Q: A histidine on a target loop lies between the framework and CDR2 of a bound nanobody in this model. The target is a SnoaL-like domain-containing protein from Nocardia: MPVAAADTSPMTTSTLPQQTTDSPVDQAFLAALTRRDFPAMTACLSPDVRLRGLIPPGPFDATGAEPVIDRFRGWFGGPDTFAVVDSGREHRGGKLALHWLVRMVPAHDPGAARIAEQRVFLTVDHDRITSIDLLCSGWQPAV

The starting nanobody is: QVQLVESGGGLVQPGRSLRLSCAASGYTLDGFYAAWYRQAPGKQRELVASIDYAGGTDYADSVKGRFTISRDNGKNTVYLQMNSLKPEDTAVYYCNVNGKKYWGQGTQVTVSS

Backbone model:
């Protein structure tokens, strides 16, 4: 019966420097994208987040958590089957970077699958993403 | 605020054509998926056609060869050309963008003798 004592000592301990500056928010954003969990992606963003993107039609930007997520939902939230087939996280010189390769398969034409790769550079403040600089390959045939 | 307004529905005889339009405001269609769904009474809403950011299209088997989705980015409008209409095409047609987040009000299409 004795175990209860162990669990909830809430942080009381501590002077432990738990809050590393290696924020998990970039990992959370990538995981949420992989599931197309747009609410969870939104939760990773500051209210004033800025997205700057360069995609084949040309550059664009968006400001605010919901307008930013509307871009991702517009690209990946459609009716096609979705998968992130490759991804990664890097820290380089104090920069946070993510990349992912998305495969989308039309519901009624599996042979018309398409892929797109995106690379983003993030800034984070107070455990929220405050800016995203995004490069996108555009949609390409999958083969 | 995003609004999608469908138009072009109506009552037509079998074998005739209709063209549906979905005009978007507060949302730019260029570079994003758009889709048409339909829902007949007592049925689930079903995907009819989609168009991706590169202009690639997909169609339900029941409408392939008869329906064509297109997009005019200059008018921020998505179209569904419906040819050779059949009574089975009778439904409320809905425009959808941004995954399943933004929907129009629907436009009724009725195909009846």
């Amino acid at each position: 019966m004795p175990v209860a004592a162990a669990d909830t000592s809430p942080m009381t301990t501590s002077t432990l420097p738990q809050q590393t500056t290696d924020s998990p928010v970039d990992q959370a954003f990538l995981a949420a994208l992989t599931r197309r969990d747009f609410p969870a992606m939104t939760a990773c963003l500051s209210p004033d987040v800025r997205l700057r993107g360069l995609i084949p039609p040309g550059p664009f930007d968006a400001t605010g958590a919901e307008p930013v997520i509307d871009r991702f939902r517009g690209w990946f939230g459609g009716p096609d089957t979705f998968a992130v087939v490759d991804s990664g996280r890097e820290h380089r010189g104090g920069k946070l970077a993510l990349h992912w390769l998305v495969r989308m398969v039309p519901a009624h034409d599996p042979g018309a699958a398409r892929i797109a790769e995106q690379r983003v550079f993030l800034t984070v403040d107070h455990d929220r993403i405050t800016s995203i600089d995004l490069l996108c390959s555009g949609w390409q045939p999958a083969v | 605020q995003v609004q999608l307004v469908e138009s072009g529905g109506g009552l037509v005889q079998p074998g005739r054509s209709l063209r549906l339009s979905c005009a978007a405001s507060g949302y730019t269609l260029d570079g994003f998926y758009a889709a048409w769904y339909r829902q007949a009474p007592g049925k689930q809403r079903e995907l009819v056609a989609s168009i991706d950011y590169a202009g690639g299209t997909d169609y339900a088997d029941s409408v392939k060869g008869r329906f064509t989705i297109s997009r005019d980015n200059g008018k921020n409008t998505v179209y569904l050309q419906m040819n050779s209409l059949k009574p089975e095409d009778t439904a409320v047609y809905y425009c959808n963008v941004n995954g399943k987040k933004y929907w129009g009000q629907g436009t009724q299409v009725t195909v009846s003798s």

How should I read the steps?

A: Every structure and binding effect here is a computational prediction, not a measurement. Each step mutates the best design so far and is compared with it. Numbering runs sequentially along each chain, without an antibody numbering scheme.

Q: I'm tempted to drop Y53→D with G99→R. Would I miss a better binder?

A: No, predicted binding declines. In CDR2, Y53 rests against target P57, G138 and W139 and hydrogen-bonds to the W139 backbone. CDR3's G99 grazes target R73. Aspartate gives up a ring and arginine may crowd a like charge, but the variant has no reliable placement to confirm either cause.

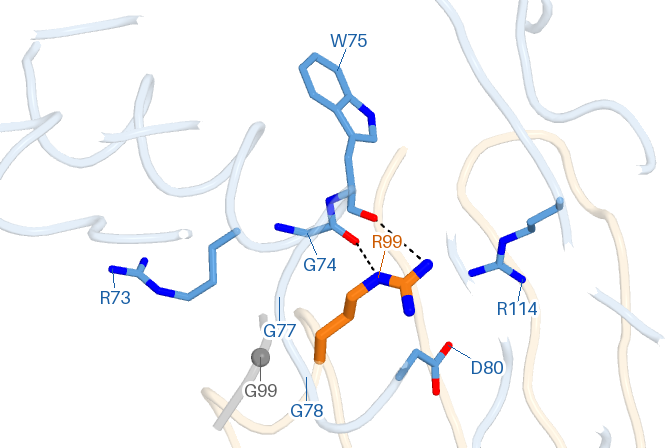
G99→R near target R73, G77 and G78, with the old side chain gray, the new one orange and target residues blue. These views use one predicted model apiece and draw its polar contacts as dashes; the text counts only contacts that most of the models share.

Q: Do G31→A, Y33→A, S50→H and Y102→I strengthen or weaken the complex?

A: They are predicted to weaken it. CDR1's Y33 hydrogen-bonds to target D80, and CDR3's Y102 to target D70; neither replacement side chain can. G31 and S50 only skim the target. The new pose is uncertain, and no single mutation can be blamed.

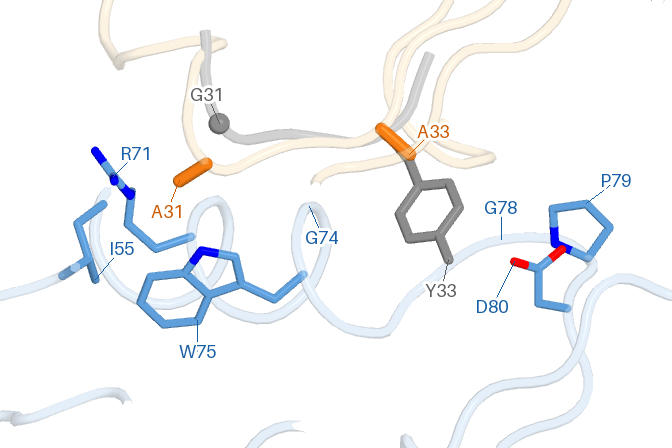
Y33→A and G31→A with target G74, W75 and D80.

Q: Suppose someone swaps in D58→E and N98→D. Is that an upgrade?

A: No, a predicted downgrade, with no dependable pose. CDR2's D58 hydrogen-bonds to the target's A107 backbone and to H108, the histidine you mention. Glutamate may overreach. CDR3's N98 bonds to target R73 and the D70 backbone, so aspartate there could meet repulsion from D70.

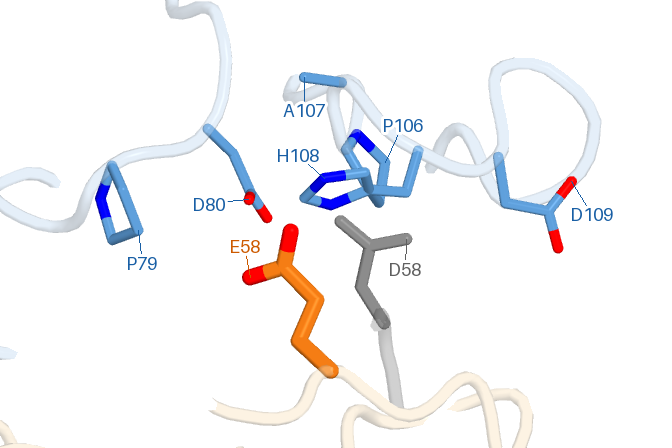
D58→E beside target P106, A107 and H108.

Q: Would Y27→E, G31→I, Y53→G and G56→N strengthen the grip?

A: No, the modelled grip weakens. Binder positions 27, 31 and 56 start with only glancing contacts, while glycine removes the Y53 ring from target W139. That loss is a plausible cause, though the variant cannot be placed with confidence.

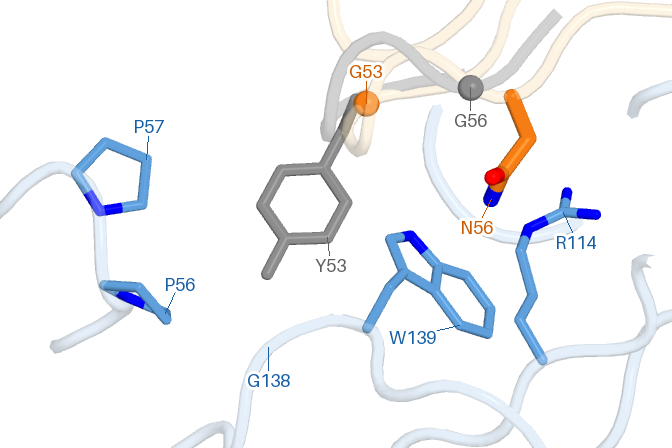
Y53→G and G56→N near target P57, R114 and W139.

Q: Would skipping Y33→S alone mean missing a better binder?

A: No, it is expected to bind worse. The tyrosine lies against target G78 and D80, and serine is probably too short to keep that contact or the D80 hydrogen bond. No trustworthy pose emerges.

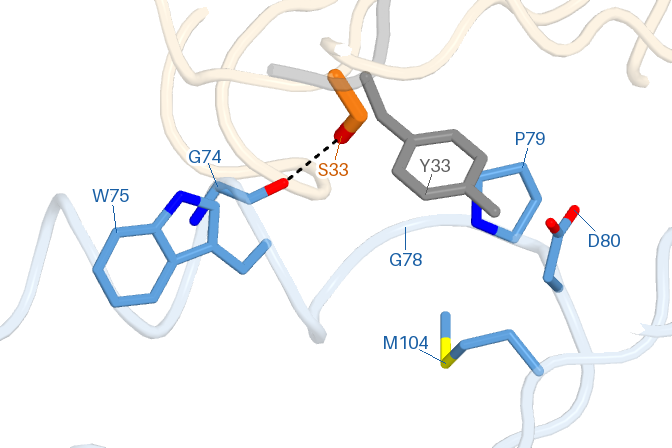
Y33→S with target G74, G78 and D80.

Q: Do L29→F, Y33→S, G56→R and K101→D strengthen or weaken the complex?

A: They strengthen it greatly in the prediction, and all four carry forward. In CDR2, R56 now lies against target W139 and R114, despite sharing R114's charge. S33 only brushes the target, and F29 makes no lasting contact. Neither does CDR3's D101, so the lysine's salt bridges to target E66 and D70 go, along with its like-charge approach to R73.

The pose shifts: binder D30 pairs with target R71, S50 meets target P79, and Y53 gains a hydrogen bond to W139, while F32 loses its contacts. No mutation earns sole credit, but Y33→S, unfavorable alone, is evidently tolerated in this company.

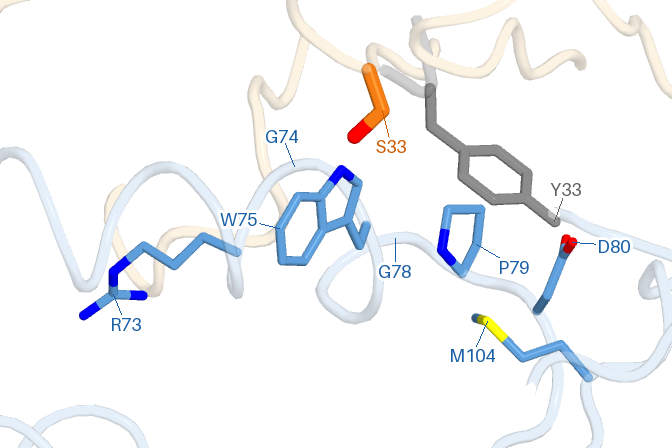
Y33→S near target R73, G74 and G78.

Q: Suppose D58→G goes in. Is that an upgrade?

A: No, a large predicted downgrade. D58 sits against target P106 and hydrogen-bonds to both the side chain and backbone of H108. With glycine the complex has no convincing pose, which suggests that this aspartate anchors the binder to the loop.

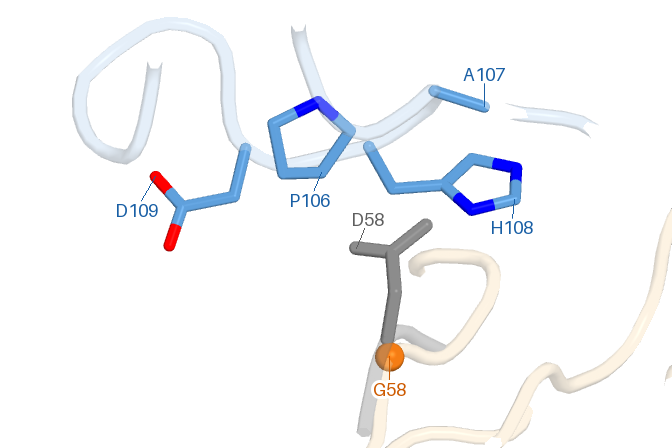
D58→G laid onto the earlier design's pose, beside target P106 and H108.

Q: Would Y27→S with S50→Q tighten the grip?

A: No, the computed grip is far weaker and the placement doubtful. CDR1's Y27 just grazes target D70, whereas CDR2's S50 fits against target P79. Glutamine may be too large there, although the mutations are not separated.

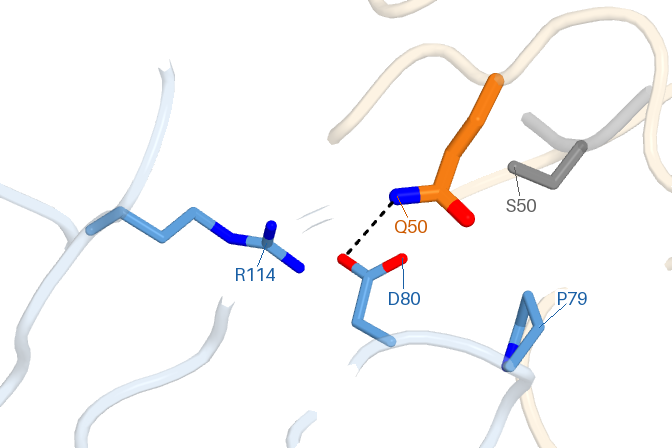
S50→Q near target P79 and D80.

Q: Can I drop Y27→H, D30→S, Y53→Q and D58→I without missing a better binder?

A: Yes, predicted binding falls steeply. Besides changing the light contact at 27, the set removes D30's charge from target R71, Y53's ring from target W75 and W139, and D58's polar group from H108. With no settled pose, any of these could be responsible.

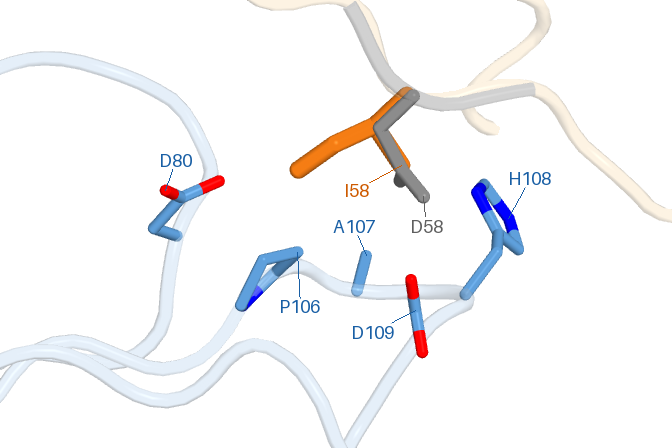
D58→I laid onto the earlier design's pose, beside target P106 and H108.

Q: Do N98→R and G99→D strengthen or weaken the complex?

A: They weaken it greatly, by prediction. Beforehand, N98 leans on target R73 and G99 makes a backbone hydrogen bond with target G77. The variant adopts a different pose, where D99 pairs with target R71 and touches G74, W75 and W139, while R98 nears R71's like charge. The new contacts apparently do not make up for the old arrangement.

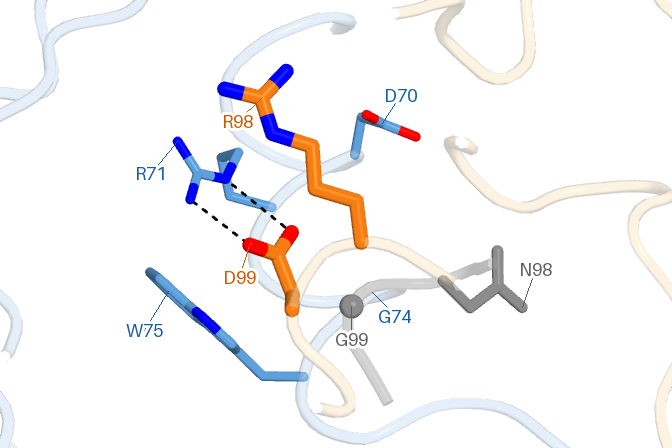
G99→D and N98→R near target R71, G74 and W75, with the old binder laid onto the new pose.

Q: Suppose we swap in D30→E, S50→Y, D58→E and N98→K. An upgrade?

A: No, a large modelled downgrade with an unresolved pose. The glutamates keep their charge but reach farther toward target R71 and H108. Tyrosine adds bulk by target P79, and lysine brings positive charge toward target R73. Each is a possible misfit.

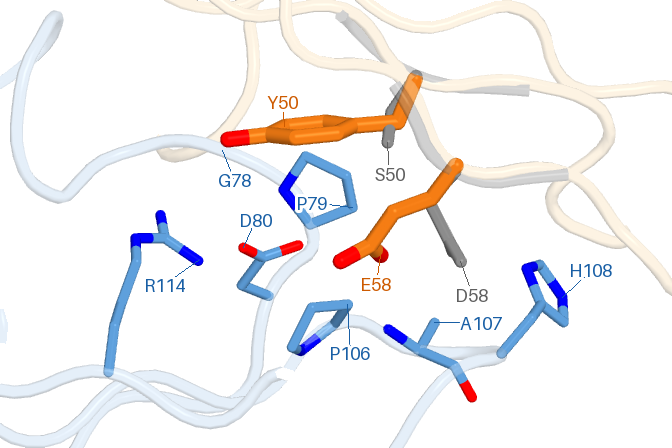
D58→E and S50→Y laid onto the earlier design's pose, near target P79 and H108.

Q: Would K100→D strengthen the grip?

A: No, it is predicted to loosen it greatly. CDR3's K100 forms a salt bridge with target D70 while lying against R73. Aspartate might suit R73, but it would face D70 with the same charge. No firm pose results, so the pairing with D70 seems to matter more.

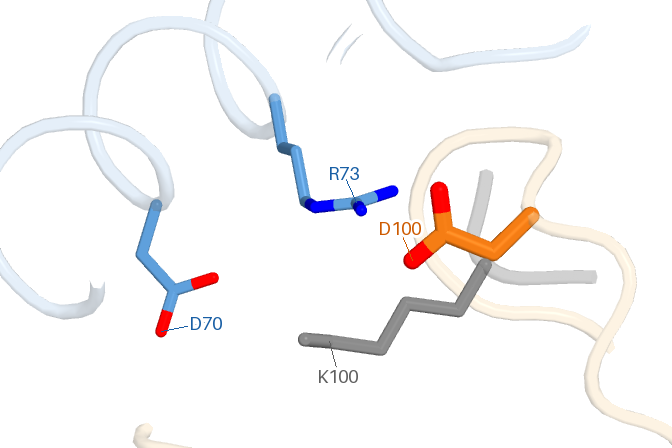
K100→D laid onto the earlier design's pose, with target D70 and R73.

Q: I'm tempted to drop A54→E with Y59→H. Would I miss a better binder?

A: Yes, predicted binding improves, and both CDR2 mutations are kept. A54 has no stable contact, whereas E54 reaches target W139. Position 59 skims target H108 either way. Meanwhile binder Y53 and R56 lose their contacts with W139, so the contacts do not clearly explain the gain.

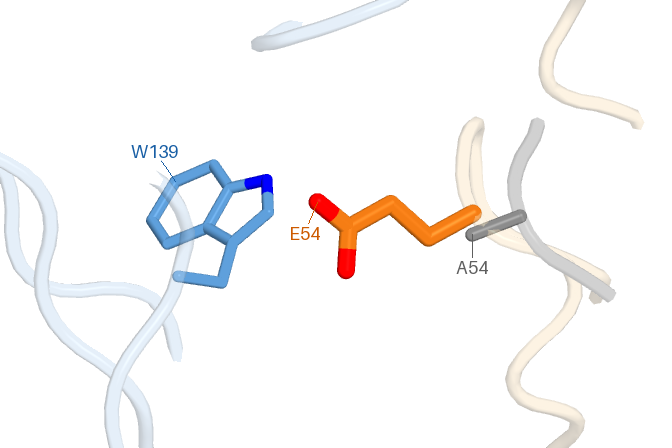
A54→E beside target W139.

Q: Do S33→Y, D58→Y, H59→Y and K100→R strengthen or weaken the complex?

A: The prediction is a much weaker complex with no credible pose. Two mutations restore starting tyrosines at lightly touching positions, and arginine keeps the charge facing target D70. Losing D58's hydrogen bonds to target A107 and H108 is the likeliest cause, given the result with glycine alone.

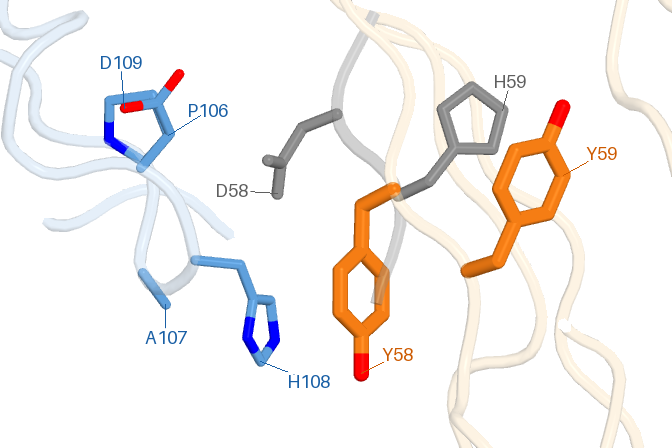
D58→Y and H59→Y beside target P106, A107 and H108.

Q: Suppose someone swaps in Y27→K. Is that an upgrade?

A: Yes, a predicted upgrade, and it is kept. Where tyrosine only brushes target D70, lysine forms salt bridges with E66 and D70, which seem to outweigh nearby R73. The pose shifts, bringing binder F32 against target D70 and R73 and restoring Y53's hydrogen bond to W139. Binder A35 leaves target P79, E54 leaves W139, and K100 gives up its D70 salt bridge, a role K27 appears to take over.

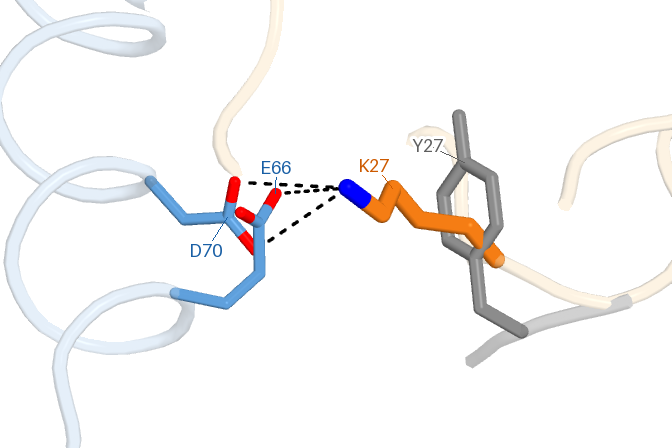
Y27→K with target E66 and D70, the old binder laid onto the new pose.

Q: Which design comes out best overall?

A: The one carrying Y27→K, L29→F, Y33→S, A54→E, G56→R, Y59→H and K101→D. Its interface is confidently modelled, and its predicted binding is far better than the start's: QVQLVESGGGLVQPGRSLRLSCAASGKTFDGFSAAWYRQAPGKQRELVASIDYEGRTDHADSVKGRFTISRDNGKNTVYLQMNSLKPEDTAVYYCNVNGKDYWGQGTQVTVSS

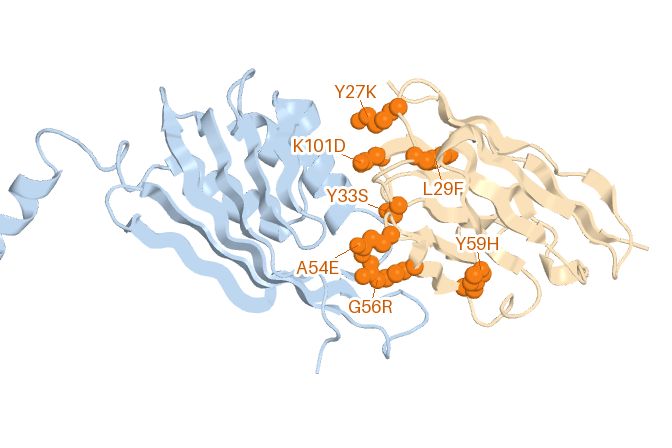
The whole final complex, with the target pale blue, the binder pale orange and side chains that differ from the start as orange spheres.

Q: What does this target want from a binder?

A: At the target's P106–H108 loop, the predictions favor aspartate at binder position 58, with L47 and A60 alongside H108. Every variant replacing D58 fares worse, though only glycine is tried alone.

Along the target's charged helix, they favor a lysine that reaches D70: K100 in the earlier pose, and K27, which also reaches E66, in the final one. Target R73 then takes a salt bridge from binder D101 and contacts from F32 and N98.

Elsewhere, the favored design sets aromatic Y53 against target W75 and near enough to hydrogen-bond to W139. Binder R56 lies along W139 and R114, D52 pairs with R114, and small S50 fits against P79.

The predictions argue against removing D58 or making position 100 acidic while it faces D70. Enlarging S50, replacing Y53 and putting charge at 98 or 99 also look unfavorable, but that evidence comes only from combined mutations.